Designing a minibinder against peptide deformylase

The target was peptide deformylase from the Parcubacteria group.

Target sequence: MMLPIITHPNPILRQKARELTREDILNPKFKKLMADMAETMLKKDGFGLAAPQINQSIRLVTVNNNGEIAVFLNPKILKKSWRKNIAEEGCLSIPNVFLPIKRHSTITLEFLNLAGDKQILKTKDLLARVLQHEIDHLDGILFIDKAEKIN

Starting binder: MTIEEHFKKHLREQAAAAAENGEPEIRAALERLIAMPYEDLKQMREAFRAFLRRFGERTEANPEVAEARDHVLLILFP

Modelled complex:
Amino acid sequence: MMLPIITHPNPILRQKARELTREDILNPKFKKLMADMAETMLKKDGFGLAAPQINQSIRLVTVNNNGEIAVFLNPKILKKSWRKNIAEEGCLSIPNVFLPIKRHSTITLEFLNLAGDKQILKTKDLLARVLQHEIDHLDGILFIDKAEKIN
Amino acid sequence: MTIEEHFKKHLREQAAAAAENGEPEIRAALERLIAMPYEDLKQMREAFRAFLRRFGERTEANPEVAEARDHVLLILFP
């Protein structure tokens, strides 16, 4: 089922999302929520989606990685490269706004998979940028907060 | 700038990268996309997906062209 996208300036987008517990992950309603979130991301042509954007203040991120849906529960960035890059970003929650955003070129993150098992991922460039954008949503940070002044 | 203007701006950057990196066929294909009128974002996405079906592997083989391609994707797929 496709879910409504919450748009700025809705207050849920500014909340710090809560961590998922093992009980949350094992709940059958959570599996349905993830399926609906992934469907919403795909049908809205988003590269990524964070749960606050679908009115859920929980630390859940989905990403469309080359047609494969990747799910990140309780993601936390452990390491960030010194090197950064700049690219224009948009957001399903802030339609028709595109701004240049500086992000770390490489990150290492930990997260839980669907089974609740801890995973480590080192990634760069496009996926690293998308994940930093989505993890910011979990902390109530929107890309409009980080716009670069480019002269 | 409209979304179409953002799209075309980044297509021009990708075309320049393709030309600078020995991919004149990719540049020419991107120039055709730049010349097209678009009704909406859906049409822009479909046109770029068609481009990637033909040139995706060659684009990925060239880091500078791939980086420019990623900038187009970020506009089209928020």
């Amino acid at each position: 089922m496709m879910l409504p996208i919450i748009t700025h300036p809705n207050p849920i987008l500014r909340q710090k999302a809560r961590e998922l517990t093992r009980e949350d992950i094992l709940n059958p309603k959570f599996k349905k929520l993830m399926a609906d979130m992934a469907e919403t991301m795909l049908k809205k042509d988003g590269f990524g989606l964070a749960a606050p954007q679908i009115n859920q203040s929980i630390r859940l991120v989905t990403v469309n990685n080359n047609g494969e849906i990747a799910v990140f529960l309780n993601p936390k960035i452990l390491k960030k490269s010194w090197r950064k890059n700049i690219a224009e970003e948009g957001c399903l929650s802030i339609p028709n706004v595109f701004l240049p955003i500086k992000r770390h070129s490489t990150i290492t993150l930990e997260f839980l998979n669907l089974a609740g098992d801890k995973q480590i991922l080192k990634t760069k460039d496009l996926l690293a940028r998308v994940l930093q954008h989505e993890i910011d949503h979990l902390d109530g940070i929107l890309f409009i907060d980080k716009a670069e002044k480019i002269n | 700038m409209t979304i179409e203007e953002h799209f075309k701006k980044h297509l021009r950057e990708q075309a320049a990268a393709a030309a600078e990196n020995g991919e004149p066929e990719i540049r020419a294909a991107l120039e055709r996309l730049i010349a097209m009128p678009y009704e909406d974002l859906k049409q822009m996405r479909e046109a770029f997906r068609a481009f990637l079906r033909r040139f995706g592997e060659r684009t990925e083989a060239n880091p500078e062209v791939a980086e420019a391609r990623d900038h187009v994707l970020l506009i089209l797929f928020p």

All structures and binding effects here were computed rather than measured, and may be mistaken.

1. The first variant swapped arginine 45 to alanine, aspartate 70 to glutamine and phenylalanine 77 to isoleucine. Binder Arg45 had formed a salt bridge with target Asp45, Asp70 had touched target Leu126, and Phe77 had rested against target Asp45 and Phe47. Introduced into the starting design, these swaps greatly impaired predicted binding. The variant could not be placed reliably, perhaps because it lost a charge pair and an aromatic ring together.

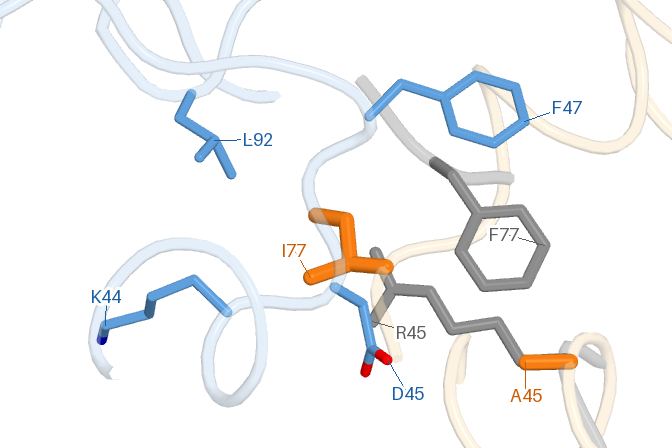
Phenylalanine 77 to isoleucine and arginine 45 to alanine, overlaid on the earlier pose near target Asp45 and Phe47, with old side chains gray, new ones orange and target residues blue. These views use one predicted model apiece and draw its polar contacts as dashes; the text follows the consensus of the predictions, so the two can differ.

2. Next came isoleucine 3 to valine, histidine 6 to arginine and proline 78 to glutamine. Ile3 and His6 had touched target Phe98, His6 also hydrogen-bonding to target Glu88, while Pro78 had lain against target Gly90, Cys91 and Leu92. Put simply, the binder was predicted to stick more tightly, and this became the working design. Val3 only grazed the target, but Arg6 formed a salt bridge with Glu88. Gln78 added contact with Phe98, and its backbone bonded to target Asp45 instead of Phe47. The charge pair and longer reach may both have helped.

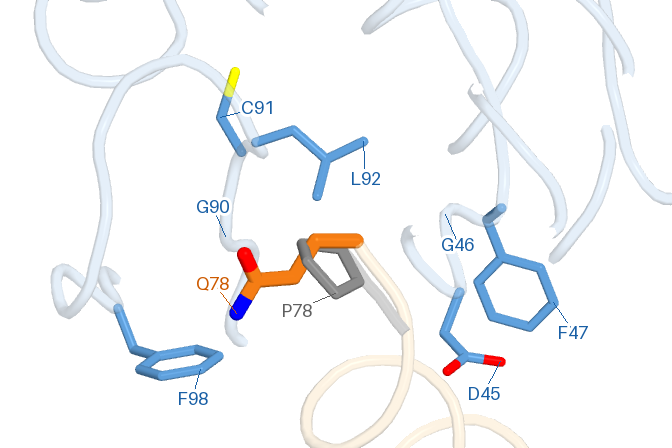
Proline 78 to glutamine, with target Asp45, Phe47, Gly90, Cys91, Leu92 and Phe98.

3. This variant swapped arginine 49 to methionine, leucine 74 to glutamine and glutamine 78 to methionine. Arg49 had paired with target Asp45, Leu74 had contacted target Phe47, Leu126 and Arg129, and Gln78 had lain along the target's Gly90–Leu92 loop. The computed result was a large loss relative to the working design. No dependable pose emerged. A polar amide at position 74 plausibly suited its greasy surroundings poorly.

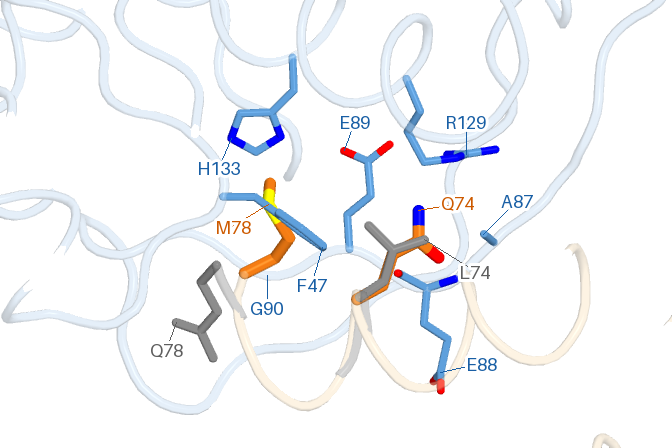
Glutamine 78 to methionine and leucine 74 to glutamine, overlaid on the earlier pose near target Phe47, Gly90 and Arg129.

4. The swaps were arginine 32 to alanine, arginine 45 to glutamine and valine 65 to leucine. Only Arg45 had consistently touched the target, at Asp45. In the working design, these changes boosted predicted binding, and all were kept. Gln45 replaced the salt bridge with a hydrogen bond, and binder Gln78 gained one to the backbone of target Cys91. Ala32 and Leu65 made no lasting contact. A neutral partner for Asp45 apparently sufficed at this position.

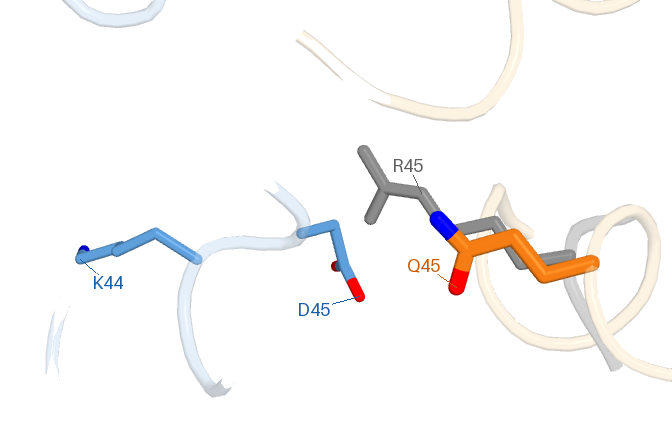
Arginine 45 to glutamine, with target Lys44 and Asp45.

5. Glutamine 14 to phenylalanine, proline 37 to serine and glutamine 43 to serine involved three residues without persistent target contacts. The binder was expected to hold on more tightly, and this became the working design. The new residues made no regular contact either, so the interface did not explain the gain.

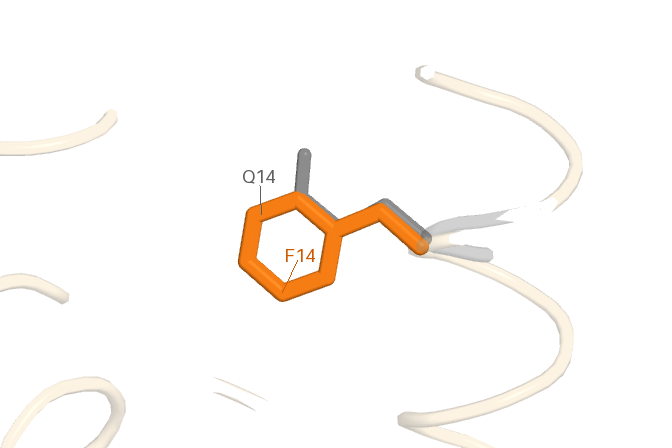
Glutamine 14 to phenylalanine, with no target residue close enough to draw.

6. Next were arginine 6 to leucine, lysine 42 to arginine and isoleucine 75 to methionine. Arg6 had paired with target Glu88, Lys42 by now paired with target Asp45, and Ile75 had touched target Phe98. Predicted binding fell far below that of the working design. The variant's position was uncertain. Since the other swaps were conservative, removing the charge facing Glu88 was a likely contributor.

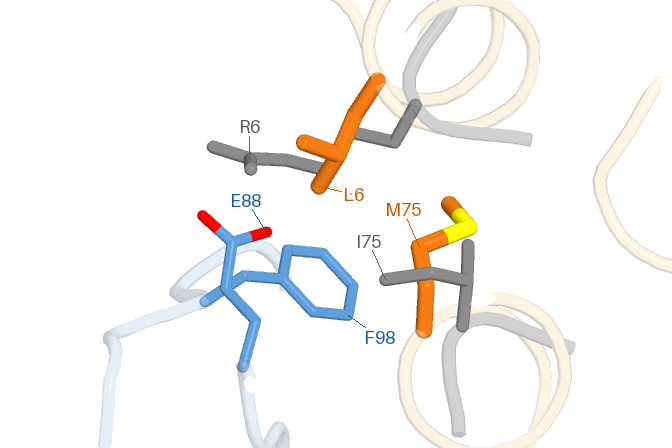
Arginine 6 to leucine and isoleucine 75 to methionine, with target Glu88 and Phe98.

7. This variant swapped leucine 41 to methionine, glutamine 45 to leucine and leucine 74 to isoleucine. Leu41 and Gln45 had contacted target Asp45, and Leu74 had spanned target Phe47, Leu126 and Arg129. These changes severely weakened modelled binding. Met41 lost its contact, Leu45 could not hydrogen-bond, and Ile74 reached only Leu126. Binder Gln78 also lost its bond to target Cys91. Isoleucine branches closer to the backbone than leucine, which may have spoiled the fit.

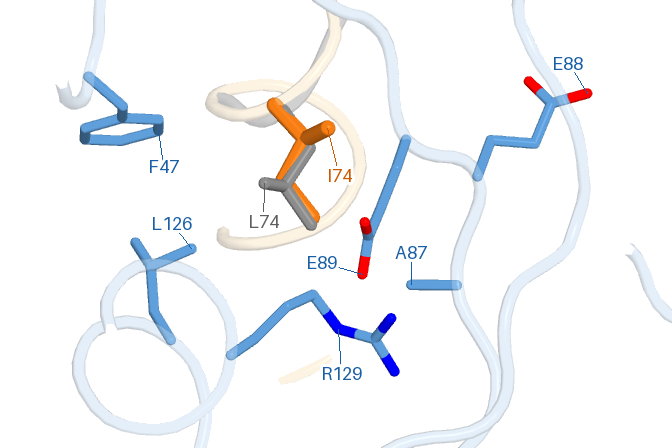
Leucine 74 to isoleucine, with target Phe47, Leu126 and Arg129.

8. The swaps were leucine 41 to valine, phenylalanine 77 to tryptophan and glutamine 78 to tyrosine. Leu41 and Phe77 had touched target Asp45, Phe77 also meeting Phe47, and Gln78 had hydrogen-bonded to target Cys91. In short, the binder was predicted to stick far less tightly. Both new rings kept the old packing partners, but the Cys91 bond disappeared and Val41 lost touch with the target. These modest changes did not fully explain so large a drop.

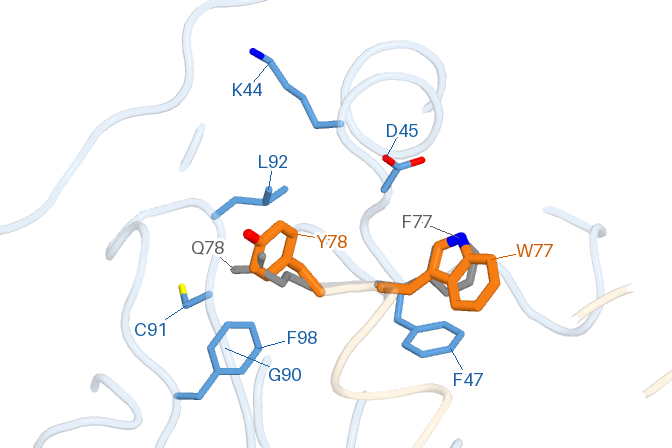
Glutamine 78 to tyrosine and phenylalanine 77 to tryptophan, with target Asp45, Phe47, Cys91 and Phe98.

9. The same positions, with the same starting contacts, received leucine 41 to alanine, phenylalanine 77 to tyrosine and glutamine 78 to asparagine. The calculation gave a loss against the working design. Tyr77 preserved its contacts, but Ala41 no longer met target Asp45, and Asn78 lost target Phe98 and the bond to Cys91. The shorter side chains probably lacked the reach.

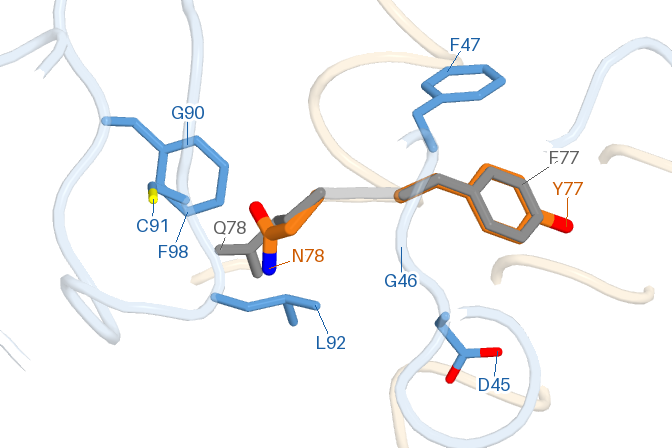
Glutamine 78 to asparagine and phenylalanine 77 to tyrosine, with target Asp45, Phe47, Cys91 and Phe98.

10. Next came arginine 6 to glutamate, leucine 74 to isoleucine and glutamine 78 to asparagine. The old residues had engaged target Glu88, the patch around Leu126, and the Cys91 loop, respectively. Together the swaps sharply reduced predicted binding. No trustworthy complex resulted. Glu6 would presumably have repelled target Glu88, and the other two swaps had already accompanied lost contacts.

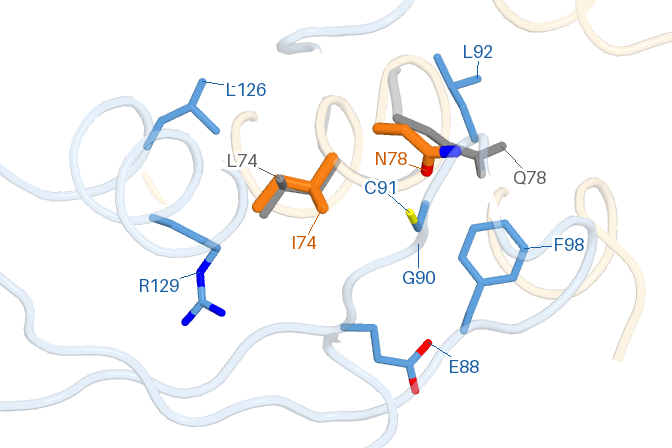
Glutamine 78 to asparagine and leucine 74 to isoleucine, with target Cys91, Phe98, Leu126 and Arg129.

11. This variant swapped aspartate 70 to asparagine, phenylalanine 77 to tryptophan and glutamine 78 to arginine. Asp70 had touched target Leu126, Phe77 target Asp45 and Phe47, and Gln78 the target's Cys91 loop and Phe98. The binder was expected to stick about as before, and the working design stayed. All three kept their packing partners, though the Cys91 hydrogen bond vanished. That bond therefore seemed dispensable here, and Trp77 alone was unlikely to explain variant 8.

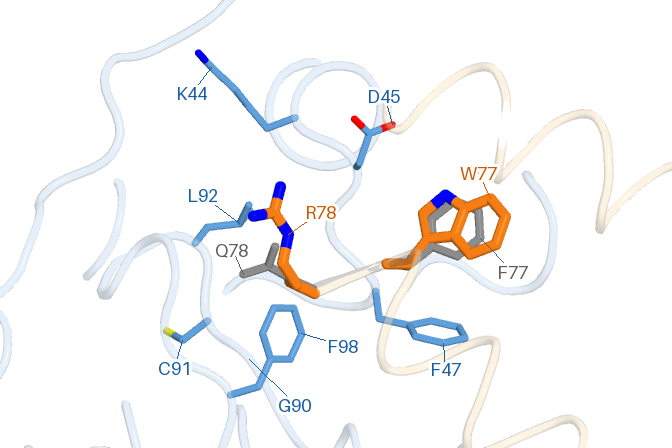
Glutamine 78 to arginine and phenylalanine 77 to tryptophan, with target Asp45, Phe47, Cys91 and Phe98.

12. The swaps were histidine 71 to tyrosine, leucine 74 to threonine and phenylalanine 77 to methionine. His71 had brushed target Ile86 and Ala87, while Leu74 and Phe77 had both pressed against target Phe47. The predicted outcome was a heavy loss relative to the working design. The model found no convincing placement. A small polar residue at 74 and no ring at 77 may have left Phe47 poorly covered.

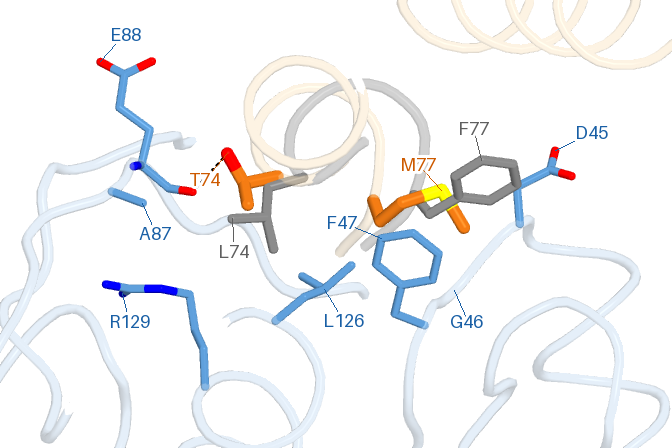
Leucine 74 to threonine and phenylalanine 77 to methionine, with target Phe47, Leu126 and Arg129.

13. Next were lysine 42 to glutamate, glutamine 45 to asparagine and leucine 76 to valine. All had faced target Asp45, through a salt bridge, a hydrogen bond and a glancing contact, respectively. These swaps impaired computed binding. Glu42 and Val76 only skimmed Asp45, and Asn45 touched it without bonding. Binder Leu41 and Gln78 also lost contacts. Replacing a complementary charge with a like one probably contributed.

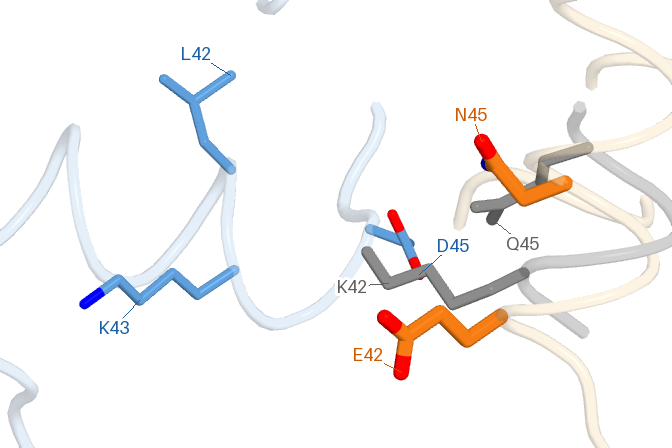
Lysine 42 to glutamate and glutamine 45 to asparagine, with target Lys43 and Asp45.

14. Phenylalanine 14 to glutamine, glutamine 45 to arginine and glutamine 78 to proline restored three starting residues. Phe14 had made no regular contact, Gln45 had bonded to target Asp45, and Gln78 had engaged both the Asp45 and Cys91 loops of the target. The binder was predicted to stick less tightly. Arg45 regained its salt bridge, but Pro78 lost target Leu92, Phe98 and the hydrogen bonds to Asp45 and Cys91. Proline has no hydrogen bond donor, which may explain part of the loss.

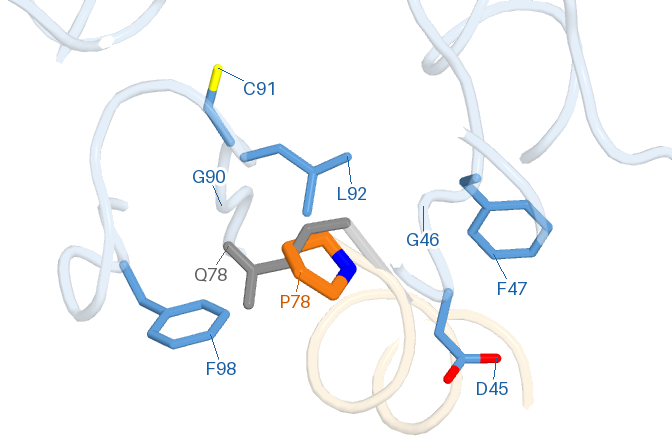
Glutamine 78 to proline, with target Asp45, Phe47, Cys91, Leu92 and Phe98.

15. This variant swapped arginine 6 to asparagine, lysine 42 to leucine and leucine 74 to valine. Arg6 and Lys42 had paired with target Glu88 and Asp45, and Leu74 had covered the patch around target Leu126. Modelled binding came out far behind the working design. The pose was unreliable, plausibly because two charge pairs and some hydrophobic reach went at once.

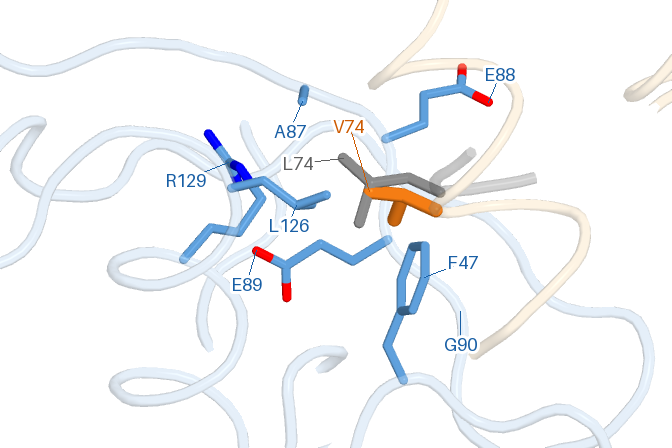
Leucine 74 to valine, with target Phe47, Leu126 and Arg129.

16. The swaps were arginine 6 to threonine, lysine 42 to asparagine and isoleucine 75 to tryptophan. Arg6 and Lys42 had supplied those same salt bridges, and Ile75 had touched target Phe98. In the working design, the changes greatly weakened predicted binding. No credible pose was found. Both charges were gone, and the bulky Trp75 may have crowded Phe98.

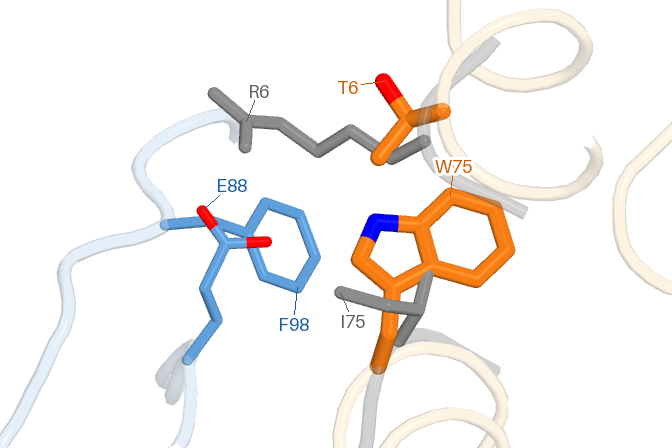
Isoleucine 75 to tryptophan and arginine 6 to threonine, overlaid on the earlier pose near target Glu88 and Phe98.

The best design was variant 5, which also carried the swaps of variants 2 and 4. It had a confidently modelled interface and was predicted to bind far better than the start.

Final binder: MTVEERFKKHLREFAAAAAENGEPEIRAALEALIAMSYEDLKSMQEAFRAFLRRFGERTEANPELAEARDHVLLILFQ

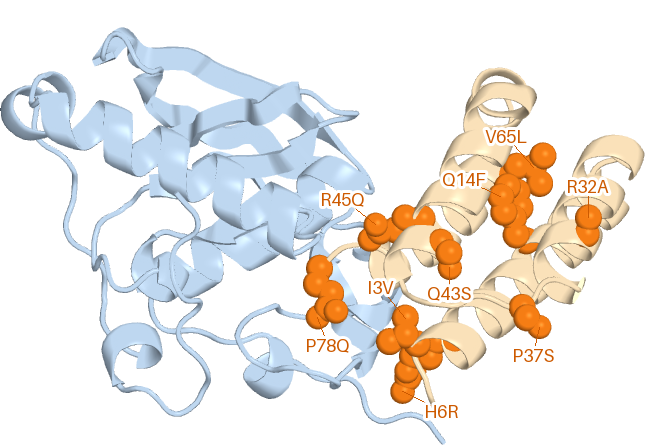
The final complex, with the target pale blue, the binder pale orange and side chains that differ from the start as orange spheres.

Because swaps always came in threes, no single residue's contribution was isolated. The predictions favored complementary partners for two acidic target residues: binder Arg6 and His10 for Glu88, and binder Lys42 and Gln45, supported by Leu41, for Asp45. They also favored hydrophobic cover, with binder Leu73, Leu74 and an aromatic residue at 77 against target Phe47, Leu74 also reaching target Leu126 and Arg129, and binder Ile75 against target Phe98. At binder position 78, they favored a long polar side chain lying along target Gly90 to Leu92, with glutamine preferred and arginine tolerated in one combination.

The changes to avoid, by these predictions, were removing or reversing the charges at binder positions 6 and 42, replacing Leu74 with a polar or beta-branched residue, replacing Leu41, dropping the ring at 77, and putting proline or asparagine at 78.